The target is a bacterial rhodanese domain-containing protein.

Target sequence: MHKTISTEELKKKLDARGADFILVDVLSKEKYAARHVPGAKNIPETPDYAKTFEAALQVPKETEIAVYCSSSTCHASVRAADTLEKAGYTNVLHYKDGIAGWEQAGLAFTPAE

Starting antibody Fv, numbered sequentially along each chain: VH: QVQLVQSGAEVKKPGSSVKVSCKASGYTFTGYPIHWVRQAPGQGLEWIGYIFLVLDEIEYNQKFKDKATITADESTNTAYMELSSLRSEDTAVYYCARNGYGLAYWGQGTLVTVSS VL: DIQMTQSPSTLSASVGDRVTITCSASSSVRFLHWYQQKPGKAPKLLIYTRNRLASGVPARFSGSGSGTEFTLTISSLQPDDFATYYCHQYFYLPYTFGQGTKVEVK

Predicted complex (target, then binder):
Amino acid sequence: MHKTISTEELKKKLDARGADFILVDVLSKEKYAARHVPGAKNIPETPDYAKTFEAALQVPKETEIAVYCSSSTCHASVRAADTLEKAGYTNVLHYKDGIAGWEQAGLAFTPAE
Amino acid sequence: QVQLVQSGAEVKKPGSSVKVSCKASGYTFTGYPIHWVRQAPGQGLEWIGYIFLVLDEIEYNQKFKDKATITADESTNTAYMELSSLRSEDTAVYYCARNGYGLAYWGQGTLVTVSS
Amino acid sequence: DIQMTQSPSTLSASVGDRVTITCSASSSVRFLHWYQQKPGKAPKLLIYTRNRLASGVPARFSGSGSGTEFTLTISSLQPDDFATYYCHQYFYLPYTFGQGTKVEVK
């Protein structure tokens, strides 16, 4: 069972400079390049996501990590969160509202429009 | 267990090219990025770029985008970096490295000397 | 690009001294690593994720800091510790190194 994080909570964590909080966008490289939540790292979903995640982002398993995709109906971020938890990551959060939630809150993306 | 073994030193003339190899062993080659880092004589370290085959990713430091070409051969577990249009300021030791926590595994380095 | 600036560039010290090296980033970085390099050798990972010791690294090494300011400390310098030290941000492209700090015998 995944803990979720709201748009408001996510913004608060991103504004906290120096924190060991990592935000991961699981969408394709093309979608990430077009726009993403500021400060997010792109690690696209792959068949063996836990291995790819570890190889891309070598951080301690207790690191606080939030994952997101395009909206609450996008299943890639749920699969990513489940996979990471099963691989021993102990502090995984699901930002289920994703890109759509960030946009609905009127918050800026990278790159800026 | 993880080993990166690089090709030998090269002496090249200005205007030519060089291809440095980095043979990997002790892990699943396609599953981790291979980075390239240079160090000019008496200077610090500069990150050039990486190749990460499972994500079909090649990324470059913009400084080296028109100088370096990074490739890999999965059948031989070997990464390559080709430097083109060599100039004297390209004289450096070139390292390959695989990530772990940080860049945890390094090749022995390849000295490329560019002189007329 | 995030610039990483180390201080000092060169440091003269004696065995037994407490040595402190700083690394400043031009903007906030998530994770910072430290490397040790001896002449003619490849760099060696020393500290990862600001303050975690790499395998086989002696306890006299420690790291601290966050945001834009980071510190590597050697609590009691040993003969094996005379080397050049680099900080490195490995999160935002391009991955940038500090210019290095040479620790040499006084």

Every structure and every effect on binding described here comes from computer prediction, not from an experiment.

As a result of light-chain F91I, predicted affinity toward the target is neither gained nor lost. F91 rests against the target's I22, K41 and L57 and makes a backbone hydrogen bond to K41. The smaller isoleucine loses that bond and only grazes I22, K41 and V59. Meanwhile, light-chain R30 picks up the target's D20, and light-chain F31 picks up P60 and T63, which may offset the loss. The starting design remains the running best.

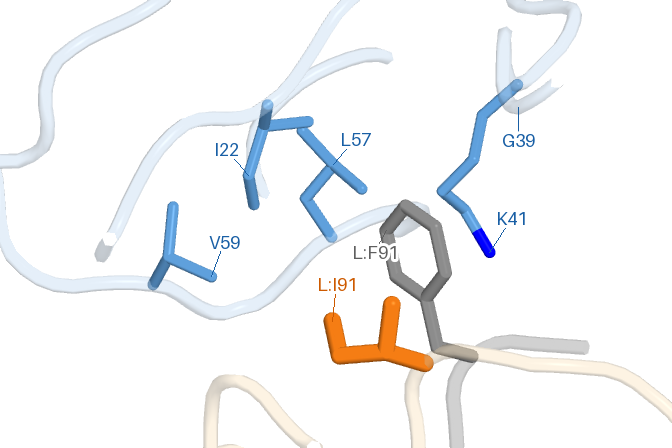
Light-chain F91I near target I22, K41, L57 and V59, with the old side chain in gray, the new one in orange and target residues in blue. Each close-up shows one of several predicted models, with close polar atoms joined by dashes; some don't hold up in repeat predictions, and the text doesn't count them.

The light-chain R52T form of the binder is predicted to grip the target less tightly. R52, in CDR-L2, lies against the target's P60 and forms a salt bridge with E62. Threonine is short and uncharged, and it keeps no lasting contact with the target. A new contact between light-chain R30 and the target's A19 evidently does not make up for this, and the swap is dropped.

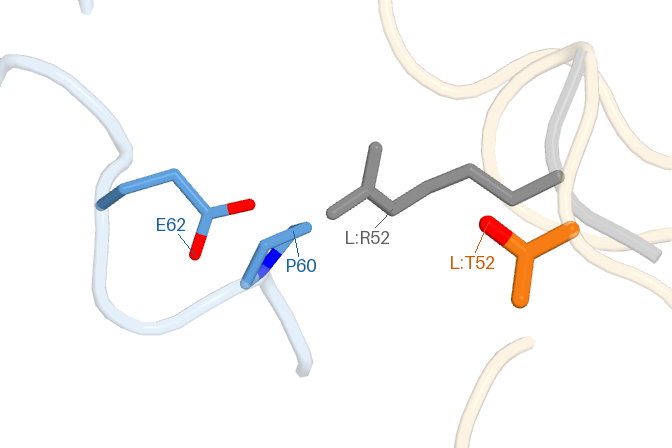
Light-chain R52T with target P60 and E62.

Carrying heavy-chain P33D/L55F, the binder forms a modelled interaction that is far weaker than that of the running best. P33 only brushes the target's A55, while heavy-chain L55 sits against P44 and T52. The mutant cannot be placed reliably on the target, so its new contacts are unknown. Trading a rigid proline for a charge could unsettle CDR-H1, or the phenyl ring could fit poorly where leucine sat, but the pair does not tell us which matters.

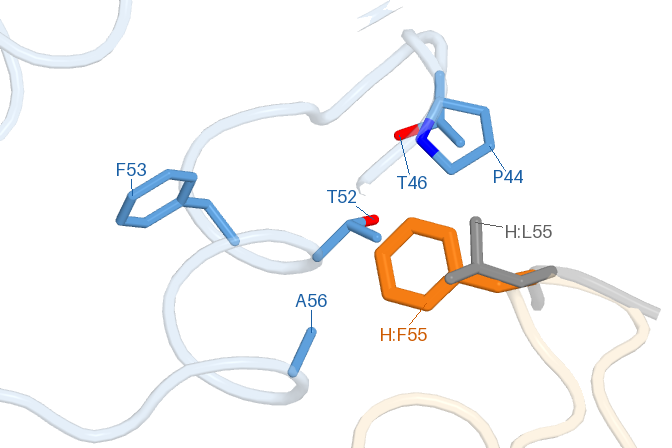
Heavy-chain L55F, laid onto the earlier design's pose, with target P44, T46, T52 and A56.

According to the prediction, the heavy-chain F52Y/Y101F variant binds the target far worse than the running best. F52 covers A55 and A56 on a target helix, and Y101, in CDR-H3, lies along the Q58, V59 and P60 loop that follows. The swaps merely add a hydroxyl to one ring and remove it from the other, yet no dependable binding pose emerges. At least one of these sites seems to be particular about more than aromatic shape.

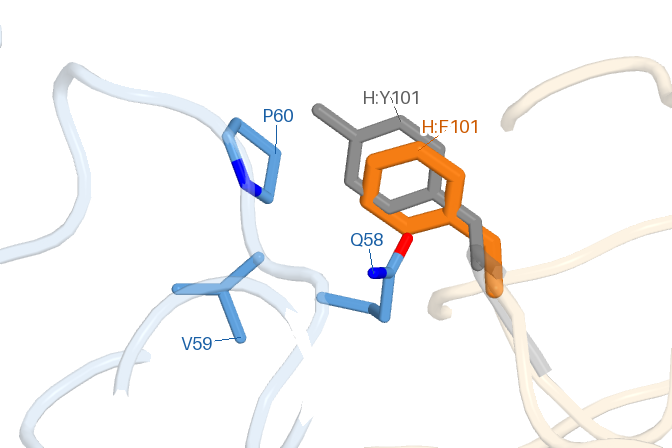
Heavy-chain Y101F with target Q58, V59 and P60.

Following light-chain R52Q, the target is expected to be bound worse than by the running best. Glutamine is longer than the threonine tried earlier, but it too lacks the positive charge that pairs with the target's E62. The mutant's placement is uncertain, so we cannot say whether it still reaches P60. Both results suggest that a neutral polar side chain is a poor substitute for this arginine.

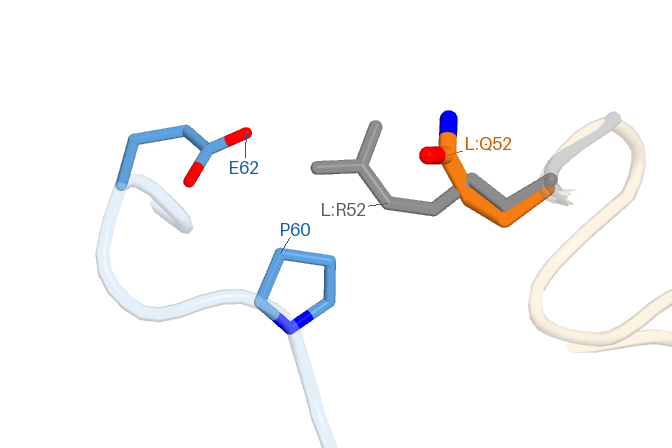
Light-chain R52Q, laid onto the earlier design's pose, with target P60 and E62.

As a result of heavy-chain F52I and light-chain R50N, a great deal of predicted affinity is lost. The first swap removes the flat ring over the target's A55 and A56. The second removes the charge that forms a salt bridge with the target's D20. With no trustworthy structure for the mutant and both chains changed at once, the blame cannot be divided.

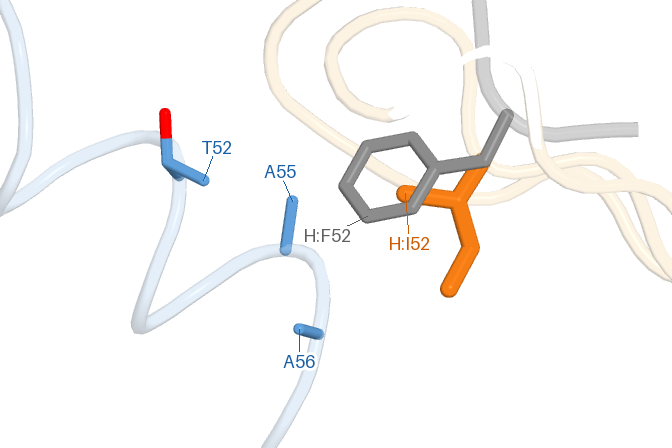
Heavy-chain F52I with target T52, A55 and A56.

The form of the binder with heavy-chain F52W and light-chain R30W grips the target far less tightly in the prediction. Heavy-chain F52 already meets the target's A55 and A56, while light-chain R30, in CDR-L1, skims L14, A19, D20 and F21. Tryptophan puts a bulky, rigid double ring at each site. Crowding at either is plausible, though the pose is too uncertain to show it.

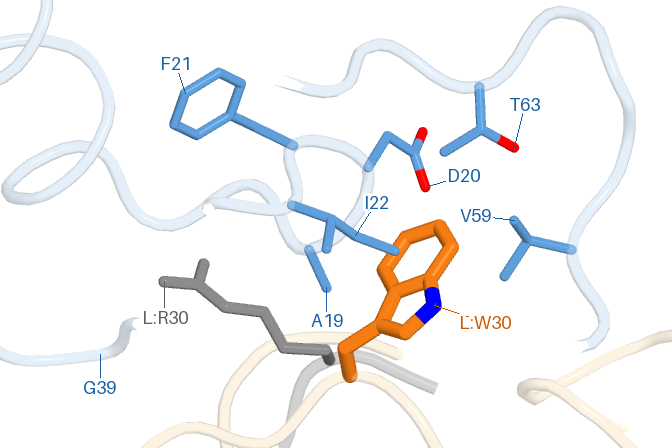
Light-chain R30W with target A19, D20, F21 and I22.

Carrying heavy-chain L55G, the binder forms a computed interaction that is much weaker than that of the running best. Glycine has no side chain to put against the target's P44 and T52, and it may also loosen CDR-H2. The mutant finds no convincing position on the target. Because this swap comes alone, it points directly to the leucine as important, probably for its nonpolar contact.

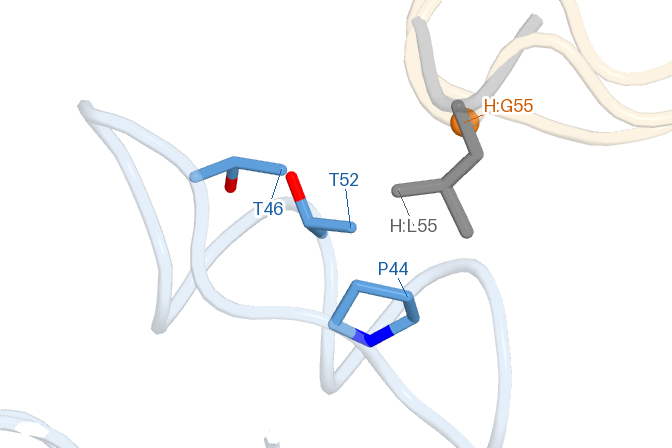
Heavy-chain L55G, laid onto the earlier design's pose, with target P44, T46 and T52.

According to the prediction, the light-chain T49I variant binds the target better than the running best. T49, in CDR-L2, touches the target's P60, and isoleucine keeps that contact while extending to V59. Both side chains branch close to the backbone, but isoleucine replaces the hydroxyl with a longer hydrocarbon arm, which likely suits a surface of valine and proline. This mutant becomes the running best.

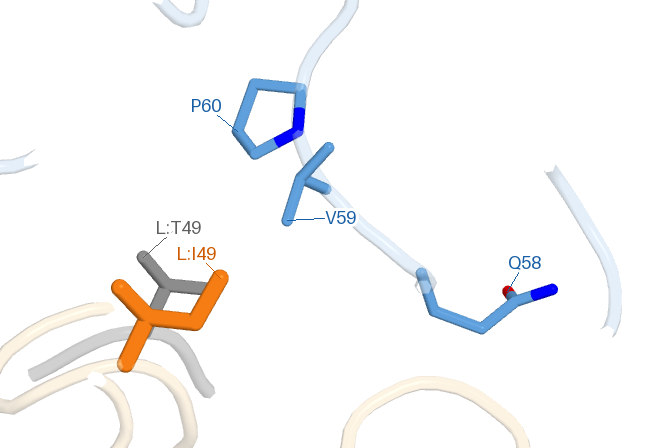
Light-chain T49I with target Q58, V59 and P60.

Following heavy-chain V54H and light-chain R52Y, the target is predicted to be bound far worse than by the running best. Heavy-chain V54 has only a glancing contact with the target's T52, and light-chain R52 leans on P60 in this design. Both become rings, and the complex no longer settles into a credible arrangement. The result agrees with the earlier losses on replacing R52, although the histidine may contribute too.

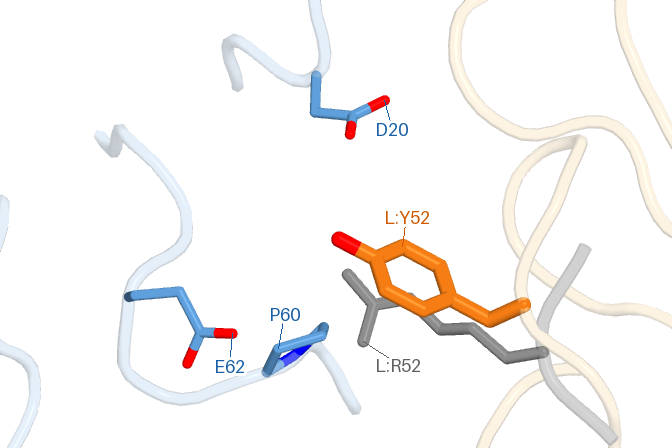
Light-chain R52Y with target D20, P60 and E62.

As a result of heavy-chain G31D, predicted affinity toward the target is gained. G31, in CDR-H1, hardly reaches the target's A55. Aspartate gives the position a side chain that lies against the target's K51 and forms a salt bridge with it. Next door, heavy-chain Y32 gains a hydrogen bond to E54 on the same helix, so the benefit may come from both the charge pair and a better-seated neighbor. G31D joins light-chain T49I in the running best.

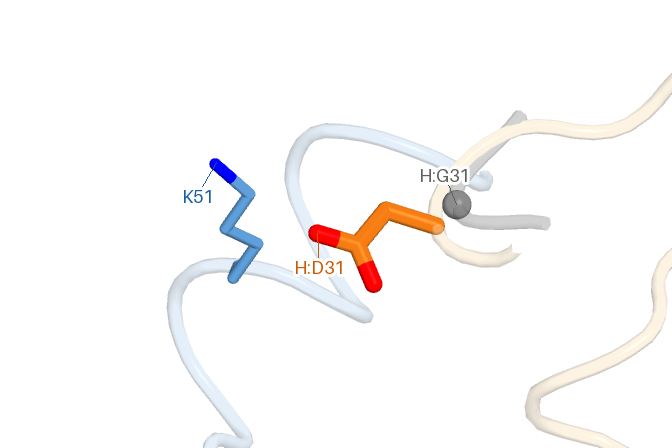
Heavy-chain G31D with target K51.

The heavy-chain Y32L form of the binder is expected to grip the target far less tightly. Y32 lies against the target's E54 and A55 and hydrogen-bonds to E54. Leucine keeps the A55 contact but has neither the reach nor the hydroxyl to engage E54. Light-chain F91 also loses its backbone hydrogen bond to the target's K41, suggesting that the disturbance spreads across the interface. The tyrosine stays.

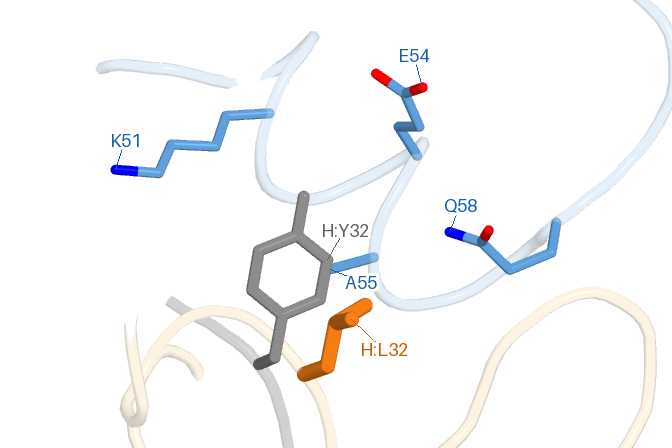
Heavy-chain Y32L with target K51, E54, A55 and Q58.

Carrying heavy-chain Y32L/N99Q, the binder forms a predicted interaction that is far weaker than that of the running best. L32 again holds only the target's A55. In CDR-H3, N99 hydrogen-bonds to the backbone of A55, and the longer glutamine reaches the backbones of both A55 and A56. Light-chain F31 gains the target's L57, but light-chain F91 and Y95 lose their hydrogen bonds to K41. Since Y32L is very costly alone, we learn only that N99Q does not rescue it.

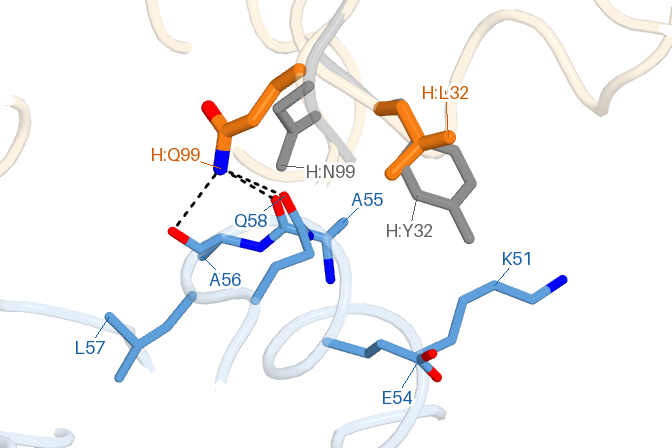
Heavy-chain Y32L/N99Q with target E54, A55, A56 and L57.

According to the prediction, the heavy-chain F52K/L55N variant binds the target much worse than the running best. Together, F52 and L55 give CDR-H2 a hydrophobic face against the target's P44, T52, A55 and A56. The swaps make that face charged and polar, and no reliable pose results. Burying such groups against a largely nonpolar patch would probably cost them their bonds to water with little in return.

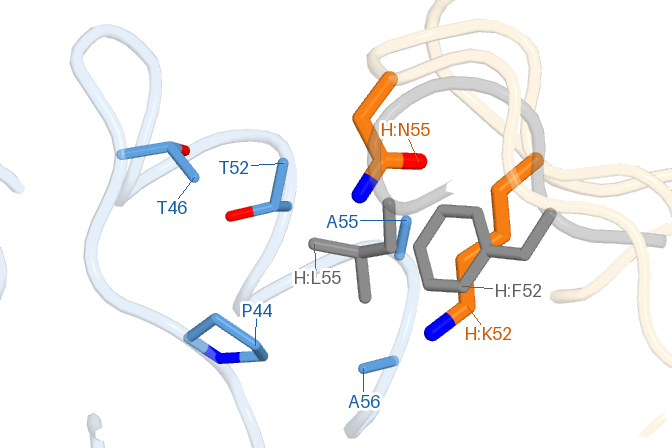
Heavy-chain F52K/L55N with target P44, T52, A55 and A56.

Following heavy-chain Y32E, the target is expected to be bound far worse than by the running best. Glutamate loses the tyrosine's contact and hydrogen bond with the target's E54 and scarcely meets A55. Its negative charge may also be unwelcome near E54 and heavy-chain D31. Since neutral leucine fares badly too, the simplest shared explanation is the missing ring and hydroxyl.

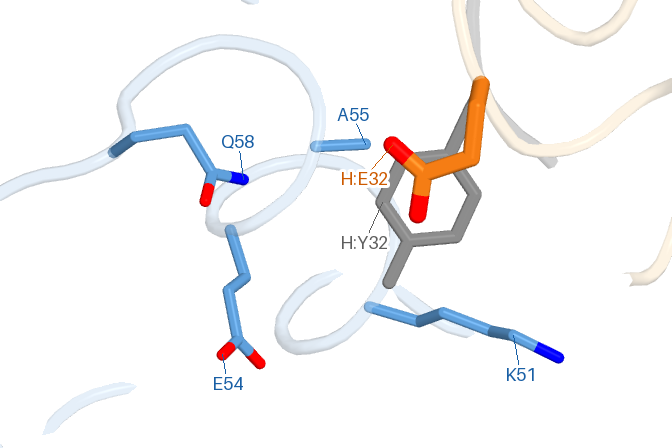
Heavy-chain Y32E with target K51, E54, A55 and Q58.

As a result of heavy-chain N99M, predicted affinity toward the target is lost. Methionine has no amide to replace the asparagine's hydrogen bond to the backbone of the target's A55, and it makes only faint contact there. The bond between heavy-chain Y32 and the target's E54 disappears as well. This site appears to need a hydrogen-bonding group, as the glutamine's backbone bonds also suggest, so N99 is kept.

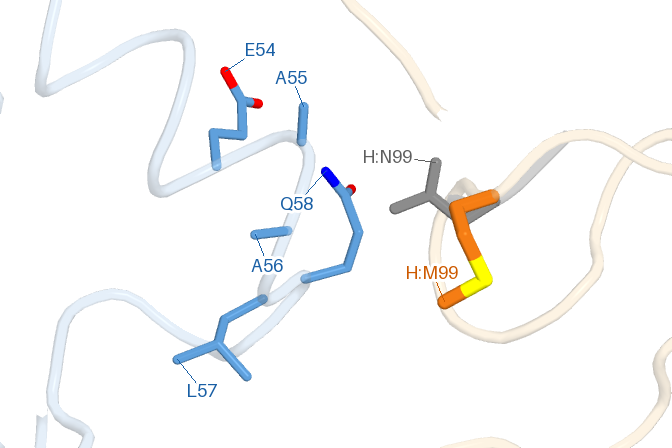
Heavy-chain N99M with target E54, A55 and A56.

The light-chain S28A/R30K form of the binder is predicted to grip the target more tightly. Neither serine nor alanine at position 28 holds a steady contact. R30 hydrogen-bonds to the backbone of the target's F21 in the running best, and lysine keeps that bond while also reaching the backbone of G18. Its compact charged tip may fit better among the backbone carbonyls, though S28A could help indirectly, and neither swap is tried alone. Both are carried forward.

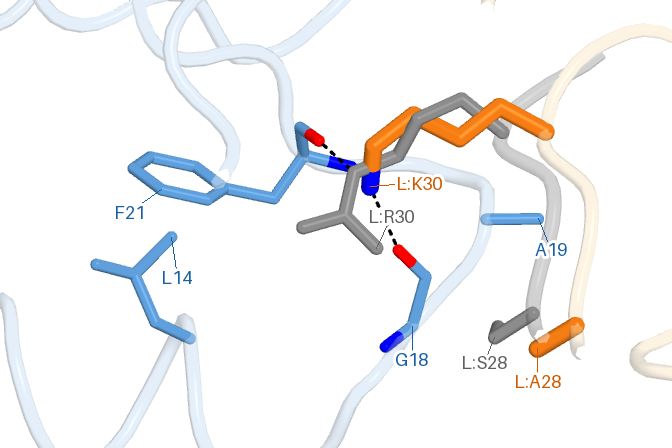
Light-chain S28A/R30K with target L14, G18, A19 and F21.

The best design overall combines heavy-chain G31D with light-chain S28A/R30K/T49I. It is predicted to bind far better than the starting design, with moderate confidence in the modelled interface.

Final sequence: VH: QVQLVQSGAEVKKPGSSVKVSCKASGYTFTDYPIHWVRQAPGQGLEWIGYIFLVLDEIEYNQKFKDKATITADESTNTAYMELSSLRSEDTAVYYCARNGYGLAYWGQGTLVTVSS VL: DIQMTQSPSTLSASVGDRVTITCSASSAVKFLHWYQQKPGKAPKLLIYIRNRLASGVPARFSGSGSGTEFTLTISSLQPDDFATYYCHQYFYLPYTFGQGTKVEVK

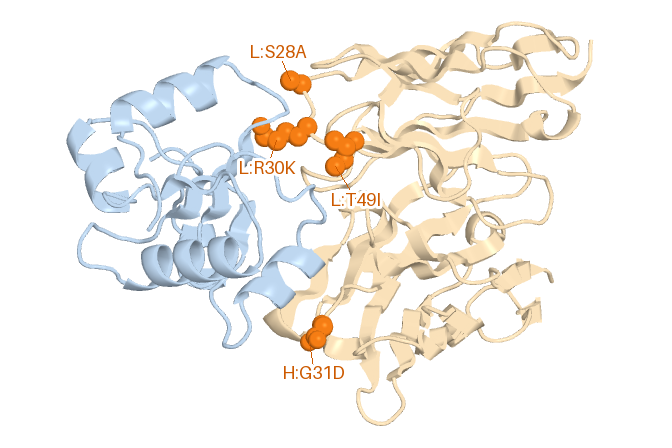
The final complex, with the target in pale blue, the binder in pale orange and side chains that differ from the start as orange spheres.

Around the target's helix from K51 to A56, the predictions favor a mix of polar anchors and nonpolar cover from the heavy chain. That means an acidic residue at position 31 for K51, tyrosine at 32 for E54 and A55, and an amide at 99 for the A55 backbone. Heavy-chain L55 supplies hydrophobic contact with P44 and T52. Heavy-chain F52, over A55 and A56, and Y101, along Q58 and V59, also look worth keeping, though they are only ever changed in pairs of swaps.

From the light chain, the predictions favor hydrophobic side chains for the target's I22, V59 and P60, supplied by F31 and I49, along with positive charges: R52 for E62, R50 for D20, and K30 for the G18 and F21 backbone. The evidence is firmest for I49 and R52. Light-chain F91 and Y95 engage the target's K41, although position 91 accepts isoleucine at no net predicted cost.

The changes to avoid, on these predictions, are neutralizing light-chain R52, stripping the side chain from heavy-chain L55, making the CDR-H2 face polar, and removing the hydrogen-bonding groups of heavy-chain Y32 or N99. The favored swaps leave those contacts in place and reach a neighboring target residue with matching chemistry.